Researcher: The target is the HTH-type transcriptional regulator SarZ.

Target sequence: MERRNQPIGFMVKQINNVFEKDLNEKLRTIGITSSQCAVLDYLFHTSKDEVNQRDVERHLSLKNPTVTGILKRLDEKGFILCVPNAVDKRRKNIYLTEKAYDIQRRMETDRKKMDRNLTRGMKKKEIEALVKGLEKMLYNIAEP

Starting minibinder: SEIEEYIKFYRKQIRSIERQIRRLKKEDPDSEEGREILKILEKQLRRLQRRLREEERKLEEENQ

A model of the two together, with the target as the first chain:
């Protein structure tokens, strides 16, 4: 059976399994769910100065009750601070705490380290060519 | 650097909170609810400003 017909796809799957295992271990250690992590990740990377619950709902494509529950859990754990908006007090502005910022920064550093290990021994041009190839592959599978 | 990343984080949060404080003082300065929100925002602002000064001092020490 030849290379399973899609040896590139199999290799991508095996690499992803390693990254998913590492992520799951970190989430278990921190004590947060993947959904909670996704919210923190959004807050960490967003360029917006003011983030409210609707921004989170739109970014993650989640319904209001689901996001309300996630934010409540994150607030209880000290990862976010929710403050009523000054103009529309029915809305809450969401701020990342130093605790959550520290955790997310560390996770970002660890991910960069994993990326360096992944491409260890590859030249810069080889890495650039790999990225372009992956982008093309993503484009190819997104079209029906 | 790591210090500069924390400085950026604190400054971004401070800008957002300062904007909210200004809006609150202009739009709803005297209501009980407005005063409670202001108290929360001012407390957080003071905390962030203290943290920012700490990181700025660290950066100055690195440059000496």
């Amino acid at each position: 059976m030849e290379r399973r017909n899609q040896p590139i796809g199999f290799m991508v799957k095996q690499i992803n399994n390693v990254f998913e295992k590492d992520l799951n271990e970190k989430l278990r250690t921190i004590g947060i769910t993947s959904s909670q992590c996704a919210v923190l990740d959004y807050l960490f990377h967003t360029s917006k100065d003011e983030v409210n619950q609707r921004d989170v709902e739109r970014h993650l494509s989640l319904k209001n009750p689901t996001v309300t529950g996630i934010l409540k859990r994150l607030d209880e754990k000290g990862f976010i601070l929710c403050v009523p908006n000054a103009v529309d007090k029915r809305r809450k502005n969401i701020y990342l705490t130093e605790k959550a910022y520290d955790i997310q920064r560390r996770m970002e550093t660890d991910r960069k380290k994993m990326d360096r290990n992944l491409t260890r021994g590859m030249k810069k041009k080889e890495i650039e060519a790999l990225v372009k190839g992956l982008e093309k592959m993503l484009y190819n599978i997104a079209e029906p | 650097s790591e210090i500069e990343e924390y400085i950026k984080f604190y400054r971004k949060q401070i800008r957002s909170i300062e904007r909210q404080i200004r809006r609150l003082k202009k739009e709803d300065p005297d209501s009980e609810e407005g005063r409670e929100i202001l108290k929360i925002l001012e407390k957080q602002l003071r905390r962030l400003q203290r943290r920012l000064r700490e990181e700025e001092r660290k950066l100055e020490e690195e440059n000496q």

Modeller: Every structure and outcome here comes from computational prediction, not from measurement.

Researcher: What does D to M at binder position 28 do?

Modeller: Predicted binding is reduced. The loop aspartate forms a salt bridge with target K89, whereas neutral methionine only grazes target A86. The starting design remains the current lead.

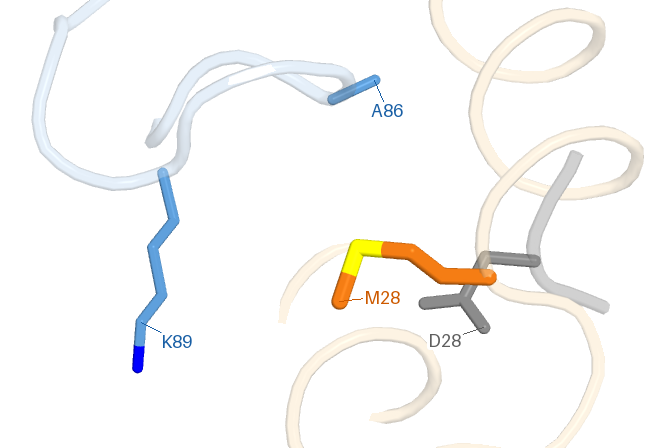
D to M at position 28, with the old side chain gray, the new one orange, and target A86 and K89 blue. Here and below, any dashes link polar atoms that lie close in one sampled model; only those that persist from model to model count as bonds in the text.

Researcher: And Q to K at position 20?

Modeller: The predicted effect is strongly negative. Glutamine hydrogen-bonds to target E50 and the A86 backbone. Lysine may be unable to reproduce that arrangement, but the mutant cannot be placed reliably.

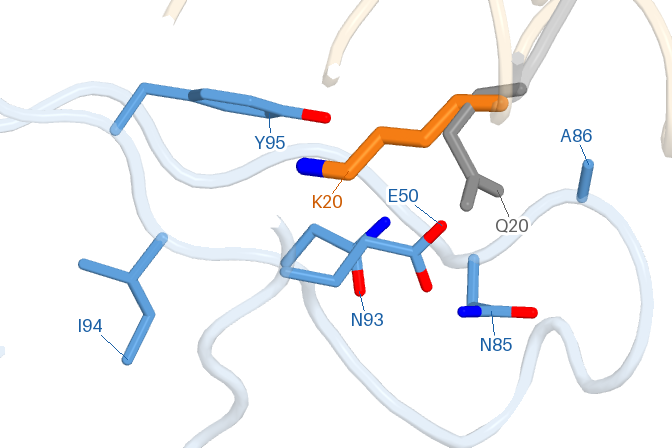
Q to K at position 20, overlaid on the earlier pose near target E50, A86 and N93.

Researcher: What about E to A at position 5, I to Y at 17 and E to V at 33?

Modeller: Together they are predicted to be highly deleterious. The original residues contact target Y101, Y95 and K89, respectively. The mutant's pose is uncertain, and no single replacement can be blamed.

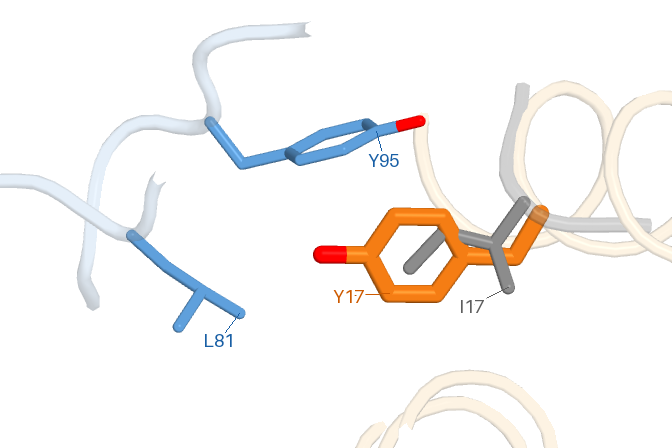
I to Y at position 17, overlaid on the earlier pose near target L81 and Y95.

Researcher: Y to M at position 6?

Modeller: Predicted binding is greatly reduced. Tyrosine lies against target Y101, D102 and R105, hydrogen-bonding to the latter two. Methionine retains only packing with Y101 and R105, so the missing ring or hydrogen bonds may matter.

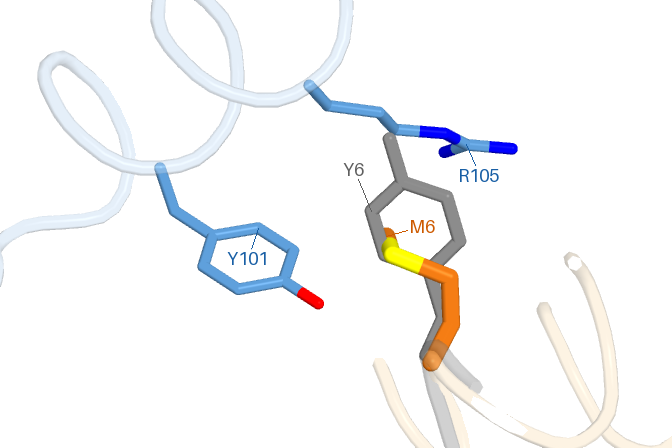
Y to M at position 6 near target Y101 and R105, with the old binder overlaid on the new pose.

Researcher: How does E to R at position 5 fare?

Modeller: Its predicted effect is negative. A backbone hydrogen bond with target Y101 gives way to a salt bridge with target E108. Contacts also shift elsewhere, with binder Y6 losing its packing against Y101, which may offset the gains.

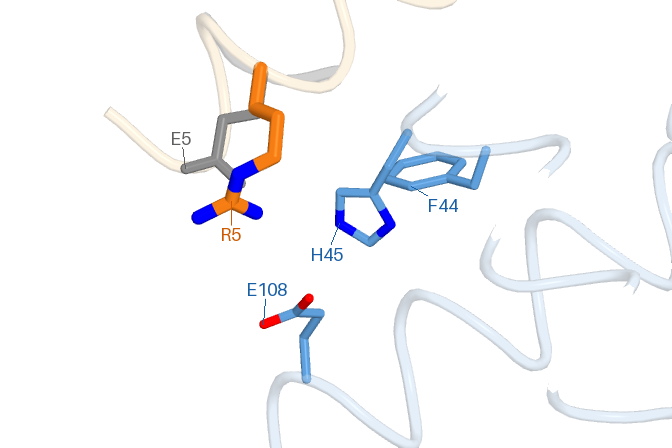
E to R at position 5 near target F44, H45 and E108, with the old binder overlaid on the new pose.

Researcher: Y to W at position 10, Q to M at 20 and R to E at 47?

Modeller: This mutant is predicted to be deleterious. Tryptophan extends packing from target E98 to T97 and Y101. However, methionine meets target A86 without glutamine's hydrogen bonds, and position 47 loses its salt bridge to E98. These polar losses may outweigh the added packing.

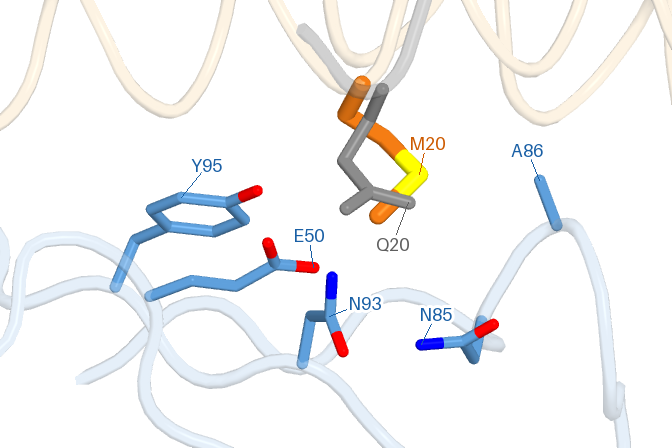
Q to M at position 20, with target E50, A86 and N93.

Researcher: E to I at position 2?

Modeller: Predicted binding is improved, making this the current lead. Glutamate rests against target R105 in a salt bridge, while isoleucine hardly reaches it. The contacts do not explain the gain.

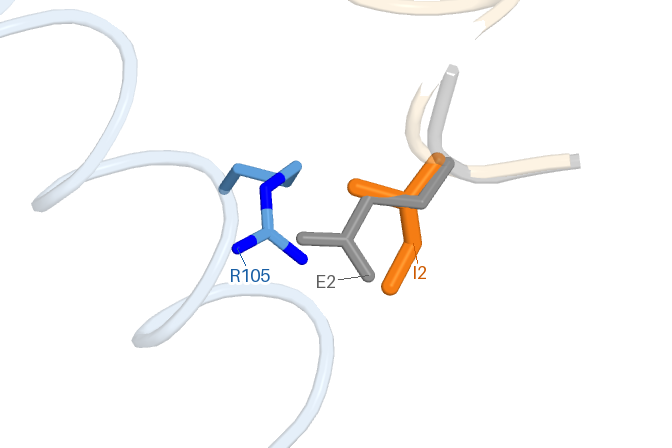
E to I at position 2, beside target R105.

Researcher: What of F to K at position 9, Q to F at 13 and L to Y at 41?

Modeller: Predicted binding is sharply reduced. Position 9 leaves target L96 and E98 for F44, keeping Y101. Position 13 trades its hydrogen bond to the target's L96 backbone for more packing, and position 41 adds target Y95 and P84 to V83. Helix 1 contacts rearrange too, obscuring the cause.

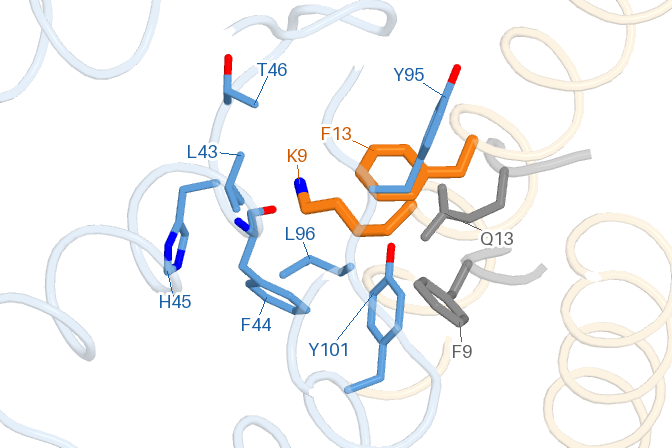
F to K at position 9 and Q to F at 13, with target F44, Y95, L96 and Y101.

Researcher: K to R at position 12?

Modeller: The predicted effect is negative. In the current lead, lysine hydrogen-bonds to the target backbone at T46 and K48; arginine keeps only the T46 bond. Their charge is the same, so geometry probably matters.

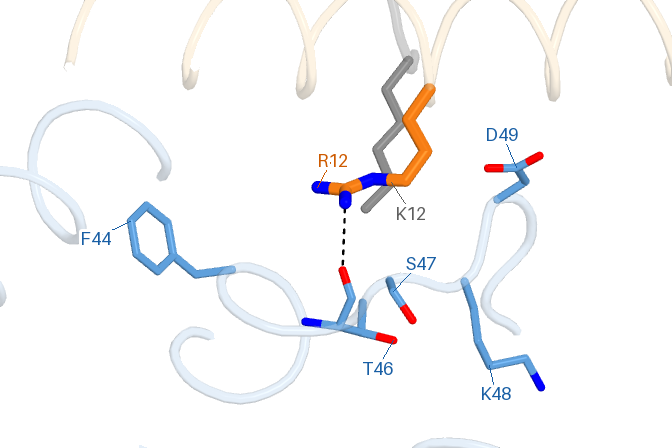
K to R at position 12, with target T46, K48 and D49.

Researcher: And Q to R at position 20?

Modeller: It is predicted to be strongly deleterious. Glutamine here links target E50, N93 and the A86 backbone, while the mutant has no dependable placement. This site seems to suit an amide, which both donates and accepts hydrogen bonds.

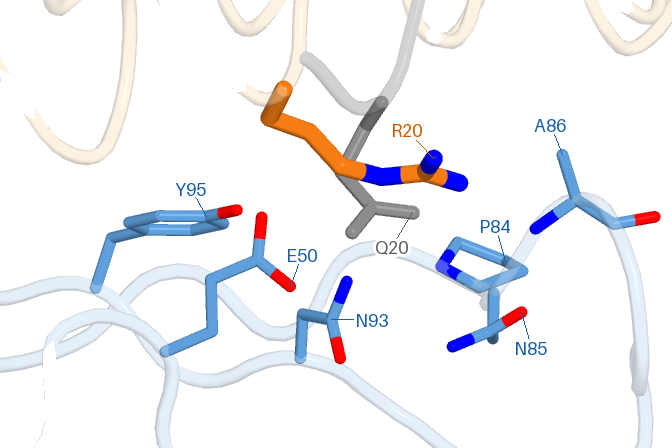
Q to R at position 20, with target E50, A86 and N93.

Researcher: Q to N at position 13?

Modeller: Predicted binding is essentially unchanged, so glutamine stays. It contacts target Y95 and hydrogen-bonds to the L96 backbone. The shorter asparagine only brushes both, suggesting these contacts contribute little.

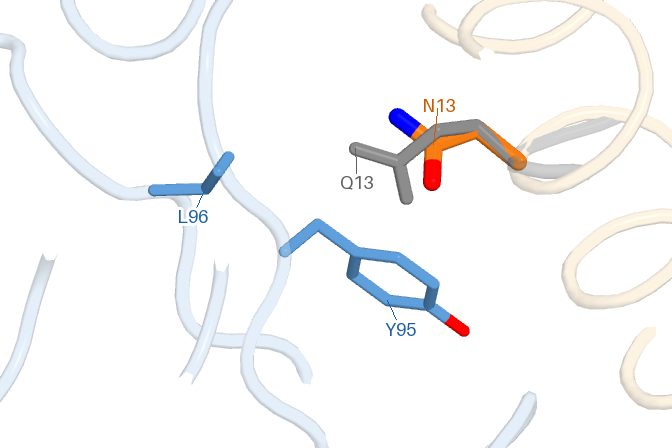
Q to N at position 13, with target Y95 and L96.

Researcher: What does R to Y at position 51 do?

Modeller: Predicted binding is greatly reduced. This helix 2 position still touches target E98 but loses the salt bridge, and binder F9 loses its E98 contact too. Charge pairing appears important here.

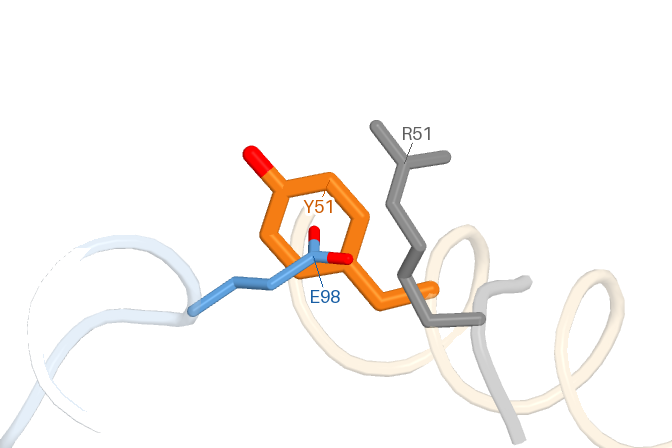
R to Y at position 51, beside target E98.

Researcher: E to D at position 5?

Modeller: That is predicted to be neutral and is not kept. The negative charge and the backbone hydrogen bond with target Y101 both persist, which may explain the tolerance.

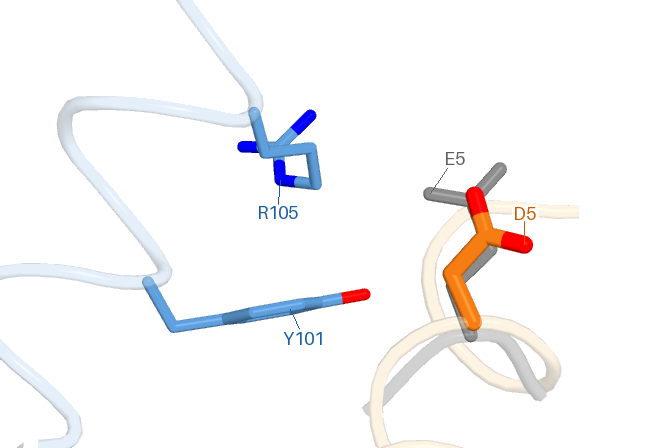
E to D at position 5, with target Y101 and R105.

Researcher: R to G at position 15, R to Q at 23 and R to Y at 51?

Modeller: The predicted effect is strongly negative. Salt bridges to target D49, E50 and E98 disappear, respectively, and glycine may weaken helix 1. Tyrosine at 51 is very costly alone, so the others need not be responsible.

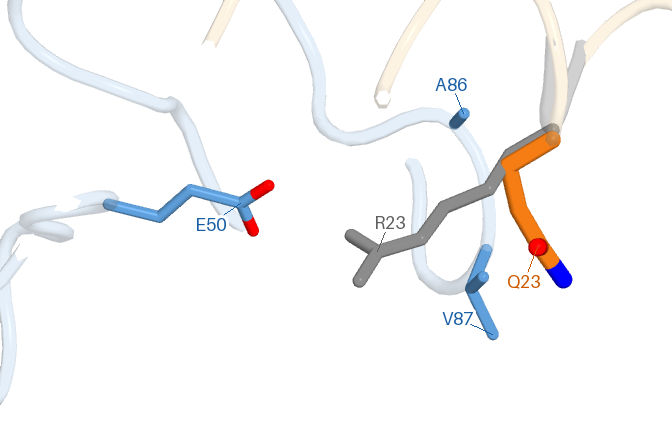
R to Q at position 23, with target E50, A86 and V87.

Researcher: How about L to V at position 24?

Modeller: Predicted binding is reduced. Both residues touch target A86, but binder Q20 loses its hydrogen bond there and binder R23 leaves target V87. The shorter valine may seat this target loop less well.

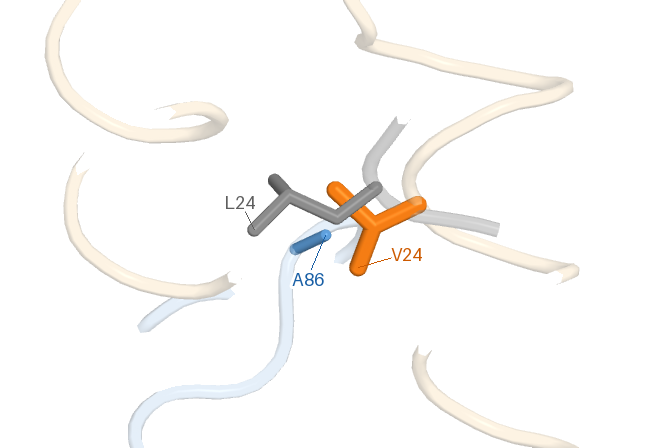
L to V at position 24, beside target A86.

Researcher: R to H at position 51?

Modeller: It is predicted to be deleterious. Histidine, shorter and mostly uncharged, only skims target E98, again suggesting that arginine's salt bridge matters.

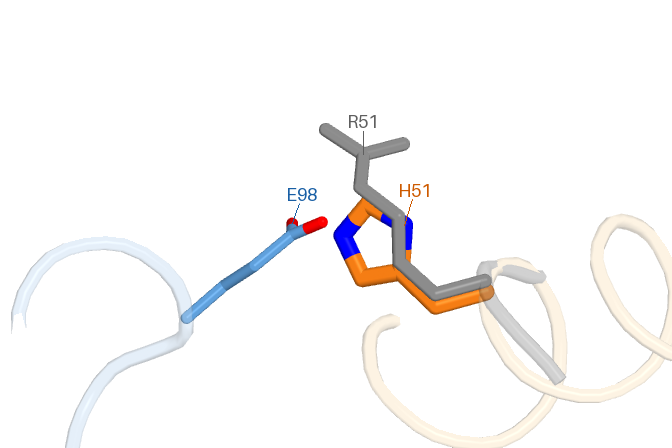
R to H at position 51, beside target E98.

Researcher: R to N at position 23?

Modeller: The predicted effect is positive, and this becomes the current lead. Asparagine keeps the contact with target V87 but gives up the E50 salt bridge. Elsewhere, binder I2 gains packing with target E108 and K112, while helix 1 loses some contacts to target E98, Y101 and D102. The gain may reflect that shift; local contacts do not explain it.

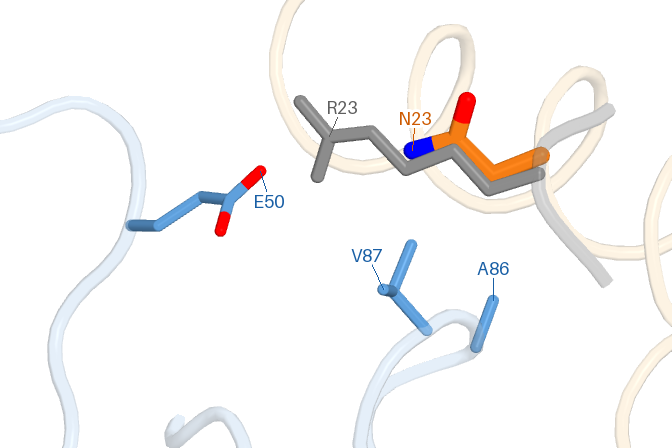
R to N at position 23, with target E50, A86 and V87.

Researcher: Y to F at position 6, F to H at 9 and K to R at 12?

Modeller: Predicted binding is improved, and all three are kept. Binder F6 loses tyrosine's hydrogen bonds but stays against target F44 and R105, exchanging Y101 for Q104. Binder H9 leaves target L96 but adds hydrogen bonds to Y101 and the F44 backbone, still packing against both residues. Binder R12 retains only the T46 bond of lysine's bonds to the target backbone, and lies along S47 and D49. Individual credit is unclear, especially as R12 alone is unfavorable in an earlier lead.

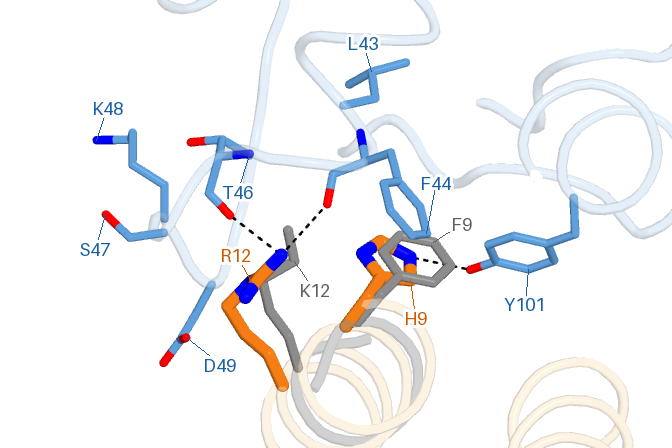
K to R at position 12 and F to H at 9, with target F44, T46, D49 and Y101.

Researcher: Which design is best overall?

Modeller: The current lead, carrying I2, F6, H9, R12 and N23. Its predicted binding is greatly improved over the start, with a confidently modelled interface.

Final sequence: SIIEEFIKHYRRQIRSIERQIRNLKKEDPDSEEGREILKILEKQLRRLQRRLREEERKLEEENQ

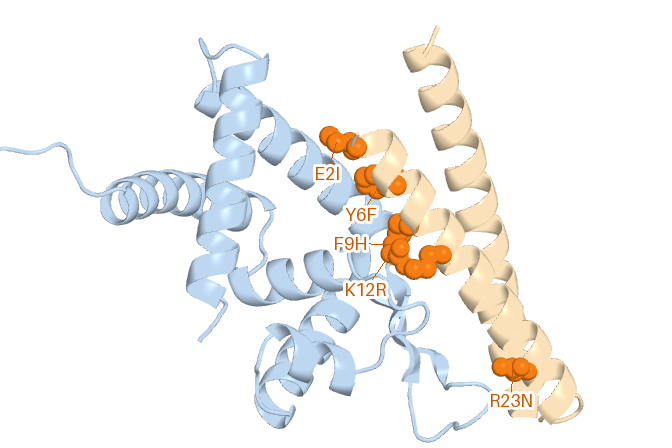
The final complex, with the target pale blue, the binder pale orange and side chains differing from the start as orange spheres.

Researcher: What does this target want from a binder?

Modeller: The predictions favor glutamine at binder position 20, hydrogen-bonding to target E50, N93 and A86, with leucine at 24 nearby. They also favor arginine at 51 opposite target E98, aspartate at 28 opposite target K89, and an aromatic ring at 6 against target R105.

Isoleucine at 2 and asparagine at 23 are preferred despite removing salt bridges, so not every charge pair is worth keeping. Histidine at 9 and arginine at 12 have support only together with phenylalanine at 6.

The predictions argue against lysine or arginine at 20, arginine at 5, methionine at 6 or 28, valine at 24, and losing the positive charge at 51.